A methionine, the very first residue of the target chain, lay in the site where our nanobody sat. The target was a helix-turn-helix protein from Lactobacillales.

Here is its sequence: MPIDQMMTLKSLRVRIGMTQQAVANEIGVDRQTIGRWEKDSSSMPVKFMYSFSKLYKYPMDRIFFGDSIALSDKIK

And here is the starting nanobody: QLQLVESGGGLVQAGGSMRLSCAASGSIANSFIGWHRQAPGKQRELVAAIVGGGAFYDDSVKGRFTISRDNTKNTVYLQMNSLKVEDTAVYYCARFNSALGPRTYWGQGTQVTVSS

The predicted pose of the binder on its target:
């Protein structure tokens, strides 16, 4: 899937109307970790890819995982 | 239909290294590909994935395993260093693709056995 056709973690959270704290509670991490991963998930343990796909009910191969700030600069 | 074939497994002493290969029948440039493993009596677990934003790992293998992709050979590699007995499992590579059907097709995998 081309990068410009993927949804970011932040976009998916905002789309379904959840706060970072609510997502943190569902995923089992602290809110600061959700905030960090929404900016850059490059250090995120791989098992959480399934966790976010399940929580957001969104196909895993259409979710962008990585440095979301670098992605934003690339597609400007 | 994309076919993925695992190879490179075998017997290795603890502390040793091994490289697994996942050869694809077609382009993998835009594919999410992951390595899973399944030890006897345990559930299959995702241990490494290579996606558009980079390489991702389970905490149990981070720093020891490296996933990489060669798009010209349509091959994904898993370099496994500092192997432990608990890494013993059948290793499977698979594409993450919810658009192709309700489940991932699993091949035969490649056995990795780490002796103490």
């Amino acid at each position: 899937m081309p990068i410009d056709q993927m949804m970011t973690l932040k976009s998916l959270r905002v789309r379904i109307g959840m706060t970072q704290q609510a997502v943190a509670n569902e995923i089992g991490v602290d809110r600061q970790t959700i905030g960090r991963w929404e900016k850059d998930s490059s250090s995120m343990p791989v098992k959480f890819m399934y966790s976010f796909s399940k929580l957001y009910k969104y196909p895993m191969d259409r979710i962008f995982f990585g440095d979301s700030i670098a992605l934003s600069d690339k597609i400007k | 239909q994309l076919q993925l074939v695992e190879s490179g497994g075998g017997l290795v002493q603890a502390g040793g290294s091994m490289r697994l290969s996942c050869a694809a029948s077609g382009s993998i440039a835009n594919s999410f590909i992951g390595w899973h493993r399944q030890a006897p009596g345990k559930q299959r677990e995702l241990v490494a994935a290579i996606v558009g934003g980079g390489a991702f790992y389970d905490d149990s293998v981070k720093g020891r395993f490296t996933i990489s992709r060669d798009n010209t050979k349509n091959t994904v590699y898993l370099q496994m260093n500092s192997l432990k007995v608990e890494d013993t499992a059948v290793y499977y590579c698979a594409r993450f693709n919810s658009a192709l059907g309700p489940r991932t097709y699993w091949g035969q995998g490649t056995q990795v056995t780490v002796s103490s």

Every structure and every change in binding I'll describe was computed, not measured. Numbering runs sequentially along each chain, and residues are the binder's unless I assign them to the target.

We began with N30P, F56S and Y57N. In CDR1, N30 made a backbone hydrogen bond with target M1. In CDR2, Y57 made one with target V46, and F56 lay against target S41, S42, V46, M49 and F65. Predicted binding after these replacements was far weaker, and no reliable pose emerged. Proline may have strained the loop, or serine left a gap, but no replacement was isolated.

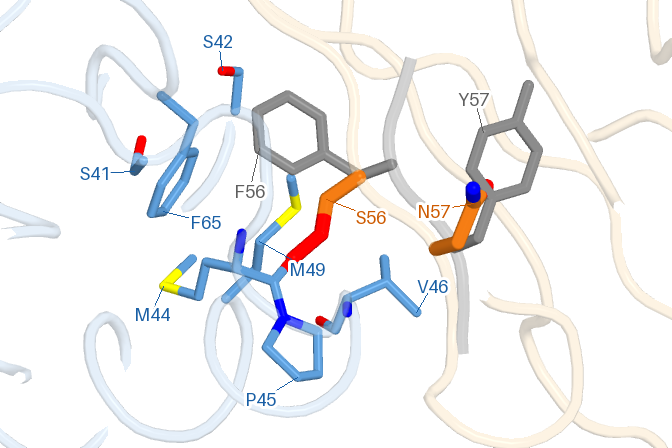
F56S and Y57N near target V46, M49 and F65, with old side chains gray, new ones orange and target residues blue. Throughout, dashed lines are the polar contacts of just the one model drawn; the text counts only contacts that most of the models share.

Next came N97K in CDR3, where the asparagine grazed target D61. Following this replacement, the binder was expected to hold on far less tightly. It could not be placed with confidence, and so faint a contact did not explain why.

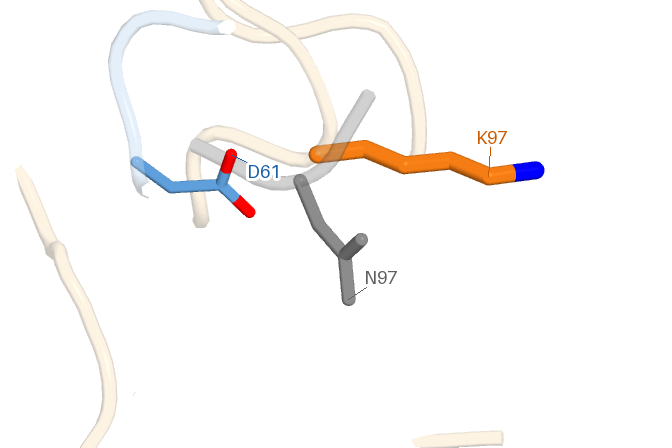
N97K laid onto the earlier design's pose, beside target D61.

F56N exchanged the ring lying between the target's S41 loop and its V46 and M49. Introduced into the binder, it improved the predicted affinity. The asparagine still touched target V46 and M49 and hydrogen-bonded to the backbone of target S41 and M44, while S98 gained bonds to target D61 and R62. An amide probably satisfied exposed backbone that a ring could only cover. This became the running best.

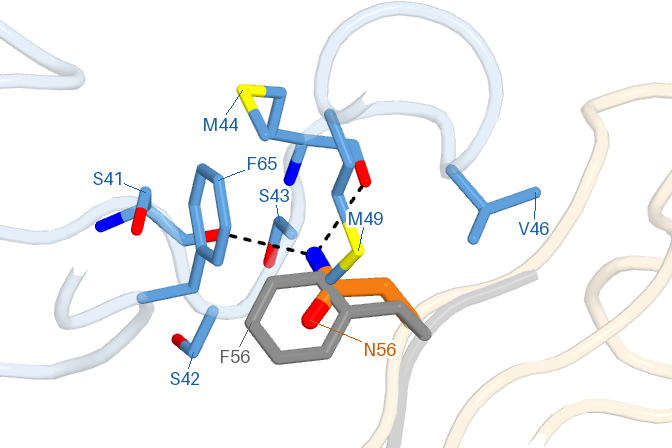
F56N among target S41, M44, V46 and M49.

Onto that went G52N, F96L and N97K. G52 in CDR2 had no steady partner, F96 in CDR3 leaned on target Y50 and M60, and N97 brushed target D61. For this variant, modelled binding improved, and all three replacements were carried forward. N52 reached target M6 and F64 and bonded to the backbone of target I63 and F65. L96 kept target M60, K97 skimmed it, and S98 lost its hydrogen bonds. The new reach of N52 may have helped, though the credit belonged to the set. Notice that N97K, so costly alone, was tolerated in this company.

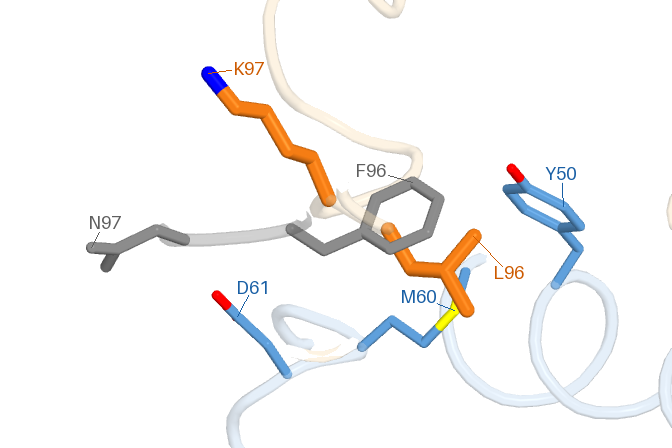
F96L and N97K beside target Y50, M60 and D61.

Then came V51T and A99Y, where V51 in CDR2 touched target M49 and A99 in CDR3 touched target S53 and K54. The pair was a predicted improvement and joined the running best. T51 kept its partner, and Y99 lay against target S53 and K57, perhaps offering the lysine's long chain a broad surface. Meanwhile A49 met target M49, N56 added a bond to target S42, and N52 moved its hydrogen bonding to the backbone of target M1.

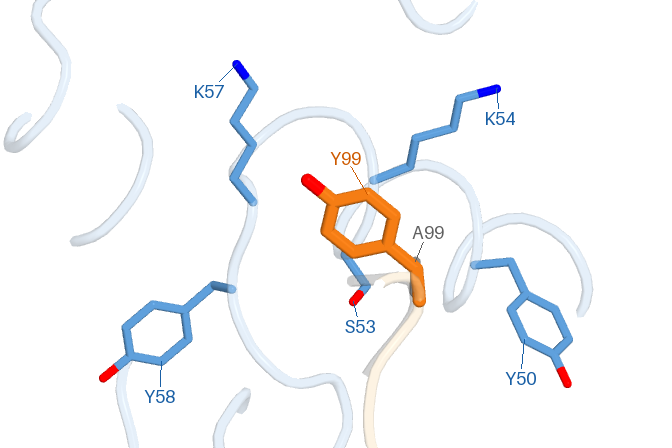
A99Y near target S53, K54 and K57.

Another variant combined N30R, F32V and K97N. N30 and K97 made backbone bonds with target M1 and M60 respectively, and F32 in CDR1 nestled among target M6, M60, D61 and F65. Computed binding after these replacements was weaker. Both bonds disappeared, and valine reached only target M60 and D61, probably leaving the hydrophobic patch underfilled.

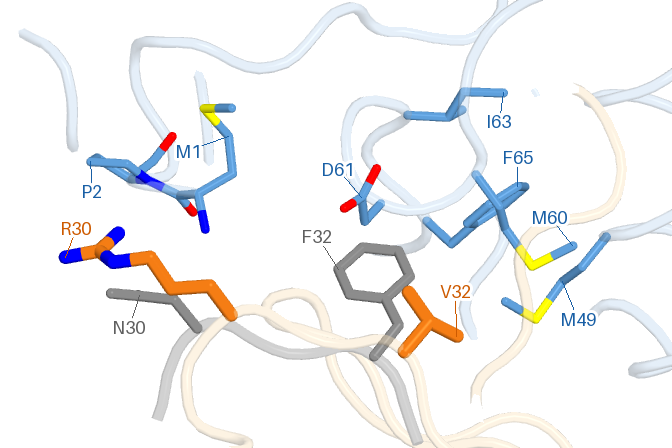
F32V and N30R near target M1, M60, D61 and F65.

L96R and K97R changed the leucine resting on target M60 and the lysine bonded to its backbone. Following these, the binder was predicted to bind less tightly. R96 gained a hydrogen bond to target Y50, but R97 lost the backbone bond, and F32 left target M6 and F65. Adjacent long, charged side chains may have disturbed the fit.

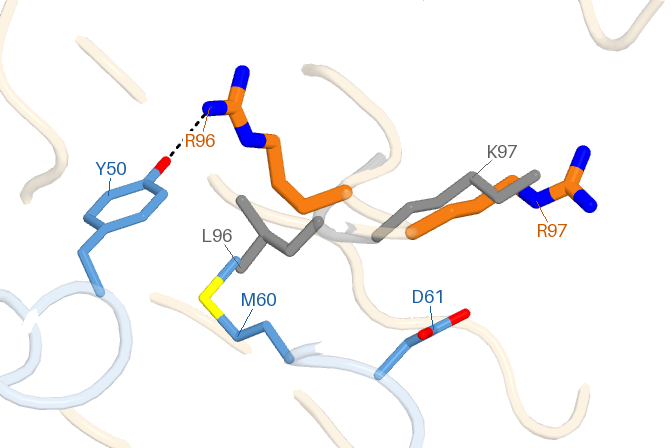
L96R and K97R beside target Y50, M60 and D61.

What about N30F and T51I, at residues touching target M1 and M49 respectively? Introduced together, they compromised the predicted affinity. F30 added packing against target M1 and I51 reached target F65, while N56 lost its bond to target S42. Those contacts did not clearly explain the decline.

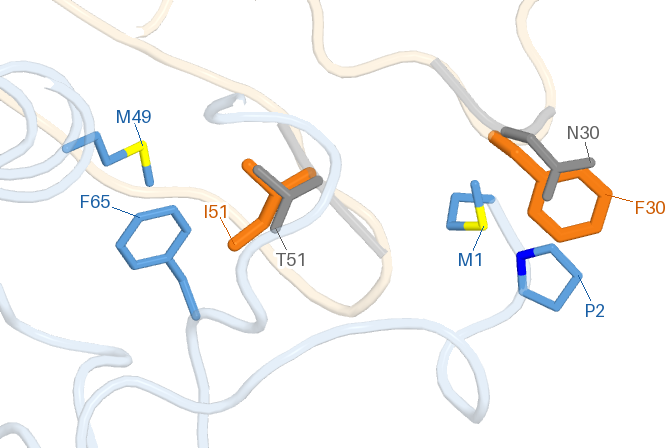
T51I and N30F near target M1, M49 and F65.

Y57N, D58R and S98T followed. Y57 bonded to the backbone of target V46, D58 grazed that same valine, and S98 by now had no steady partner. For this variant, predicted binding deteriorated sharply, with no trustworthy pose. Both variants carrying Y57N fared this way, so the tyrosine may have supported the local structure, although it was never changed alone.

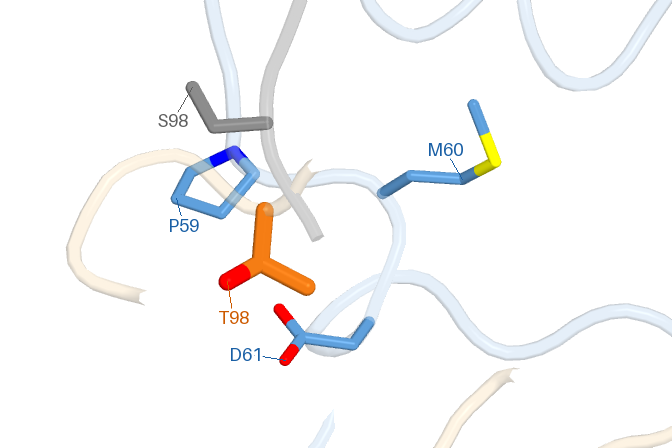
S98T laid onto the earlier design's pose, near target P59, M60 and D61.

Now consider S31Y, N56Y and K97N. S31 had no lasting contact, N56 bonded to the backbone of target S41, S42 and M44, and K97 to that of target M60. The trio was a large predicted setback. Y31 found no partner, N97 lost its bond, and Y56 bonded instead to the backbone of target F65 and G66. Again, a small amide seemed to suit position 56 better than a ring.

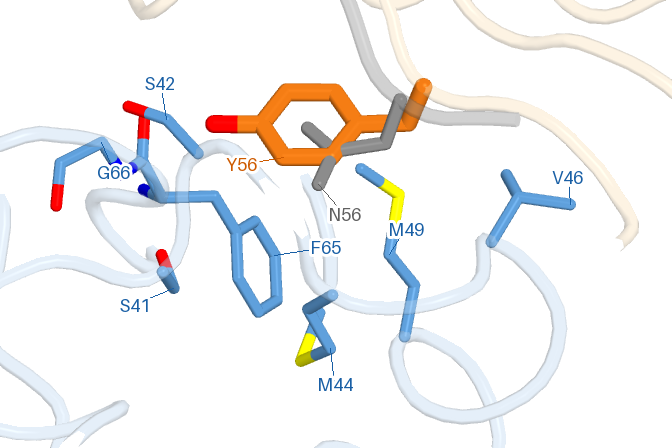
N56Y among target S42, M44, F65 and G66.

F32I, S98L and Y99Q replaced the ring among target M6, M60, D61 and F65, an unengaged serine, and the ring against target S53 and K57. Modelled binding afterward was weaker. I32 lost target M6 and F65, Q99 only brushed target Y50, and K97 lost its backbone bond. Those losses apparently outweighed new packing by L98 and a salt bridge from R95 to target D61.

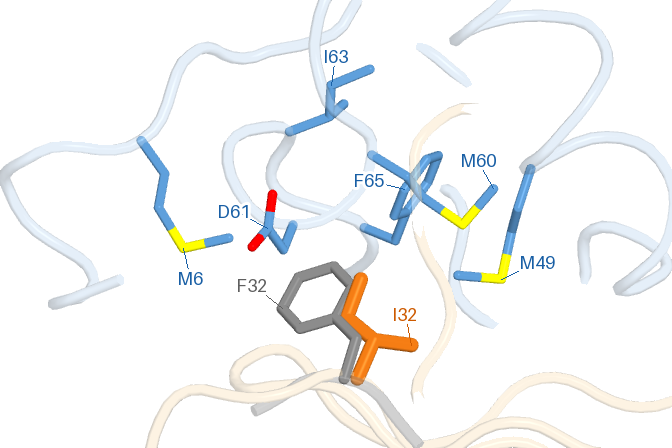
F32I among target M6, M49, M60 and F65.

R103Y altered a CDR3 residue with no steady hold on the target. Following it, the binder was expected to bind about as tightly as the running best. The tyrosine found no partner either, presumably lying outside the interface, and was not kept.

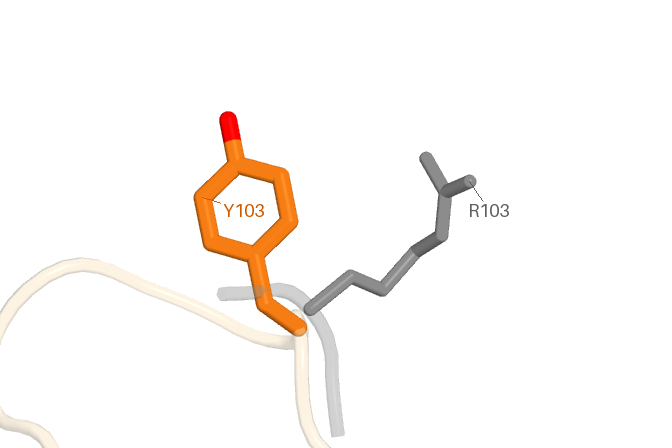
R103Y, with no target residue close enough to draw.

A55T changed a CDR2 alanine that grazed target S42. Introduced into the binder, it roughly conserved the computed affinity. Threonine made the same glancing contact, probably too peripheral to matter, and alanine stayed.

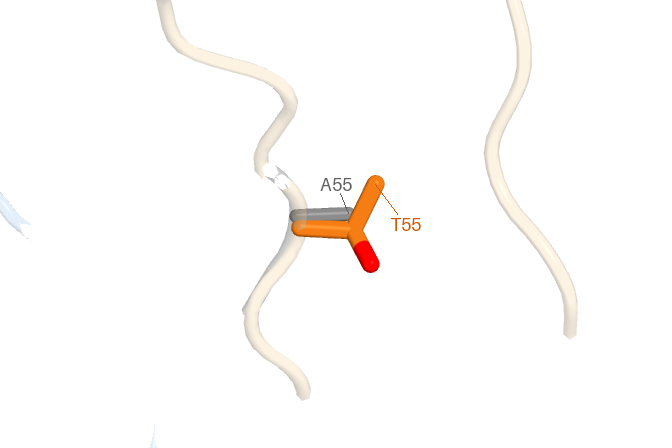
A55T, with no target residue near enough to show.

G53V came with K97N. The CDR2 glycine skimmed target F64, F65 and G66, while the lysine engaged target M60 and D61. For this variant, predicted binding persisted about unchanged, and neither replacement was kept. V53 settled against target I3 and F64, possibly offsetting the backbone bond lost at position 97.

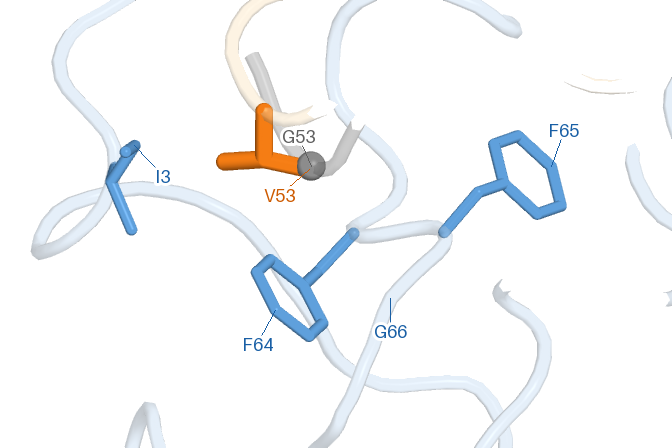
G53V near target I3, F64, F65 and G66.

Then there were F32L, T51D and Y99F, at residues touching the target's M60 patch, its M49, and its S53 and K57 respectively. The combination was a major predicted setback, leaving no dependable pose. Burying an aspartate against methionine could have been costly, but the other replacements may have contributed.

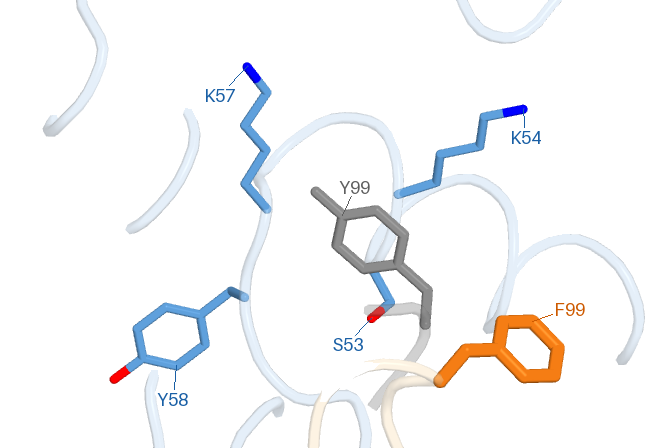
Y99F laid onto the earlier design's pose, near target S53, K54 and K57.

With G54L, K97Y and Y99Q, the glycine had brushed target F65, the lysine had held target M60 and D61, and the tyrosine had covered target S53 and K57. Predicted binding after these replacements was far weaker. All three newcomers made only glancing contacts, suggesting that CDR3 had lost much of its grip.

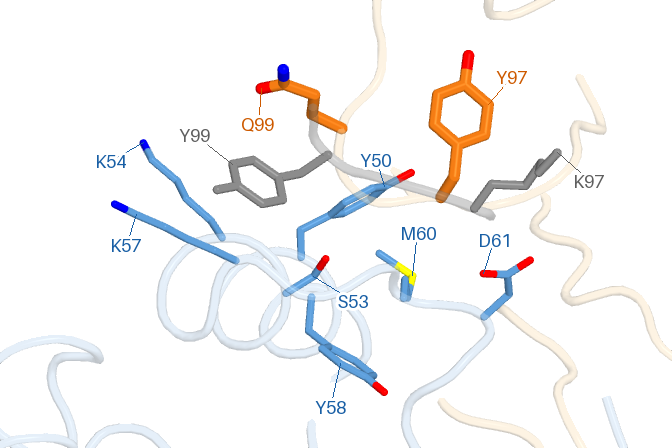
Y99Q and K97Y near target Y50, S53, K57 and M60.

N30G and L96V changed the asparagine bonded to target M1 and the leucine against target M60. Following these, the binder was predicted to bind less tightly. G30 kept its backbone bond and V96 touched target Y50 and M60, but K97 lost its bond to target M60. The branched valine may have shifted the neighboring backbone, or glycine loosened CDR1.

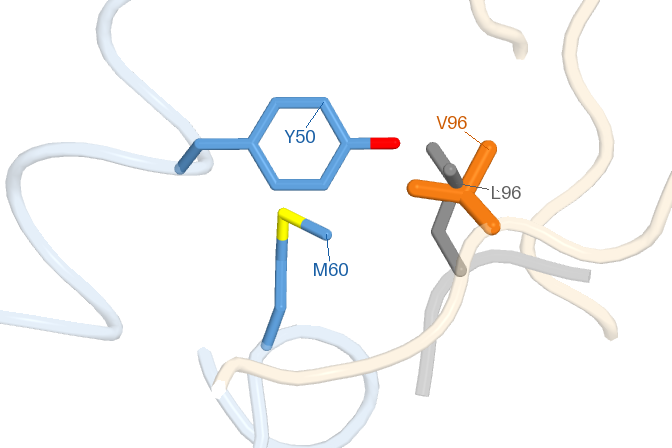
L96V beside target Y50 and M60.

So the overall best carried V51T, G52N, F56N, F96L, N97K and A99Y. It was predicted to bind far better than the start, with a confidently modelled interface.

Here is its sequence: QLQLVESGGGLVQAGGSMRLSCAASGSIANSFIGWHRQAPGKQRELVAAITNGGANYDDSVKGRFTISRDNTKNTVYLQMNSLKVEDTAVYYCARLKSYLGPRTYWGQGTQVTVSS

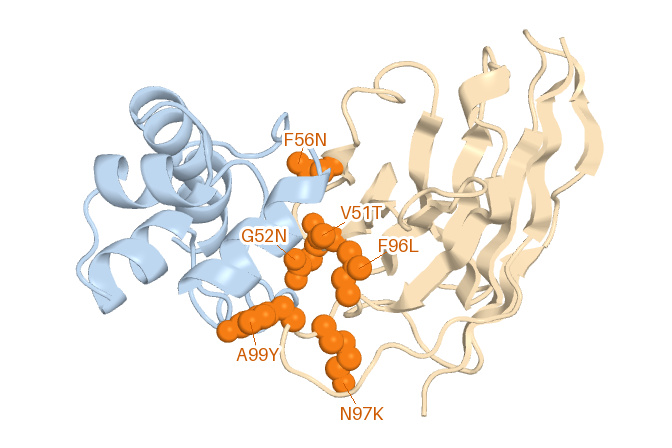
The whole final complex, with the target pale blue, the binder pale orange and side chains that differ from the start as orange spheres.

What did this target want? Most clearly, the predictions favored a small amide at position 56, bonding to the backbone of target S41, S42 and M44. Less certainly, since these changed in groups, they favored phenylalanine at 32 and leucine at 96 against target M60, asparagines at 30 and 52 by target M1, threonine at 51 against target M49, and tyrosine at 99 against target S53 and K57. Backbone bonds from Y57 and K97 completed the fit, though lysine's value depended on its surroundings. Framework residues H36, L46, D59 and K62 also met the target, between its S43 and Y50.

The predictions disfavored rings at 56, and combinations that shrank F32, put charge at 51 or 96, or removed the tyrosine at 57 or 99. Extra contacts, even a salt bridge, brought no predicted gain by their mere presence.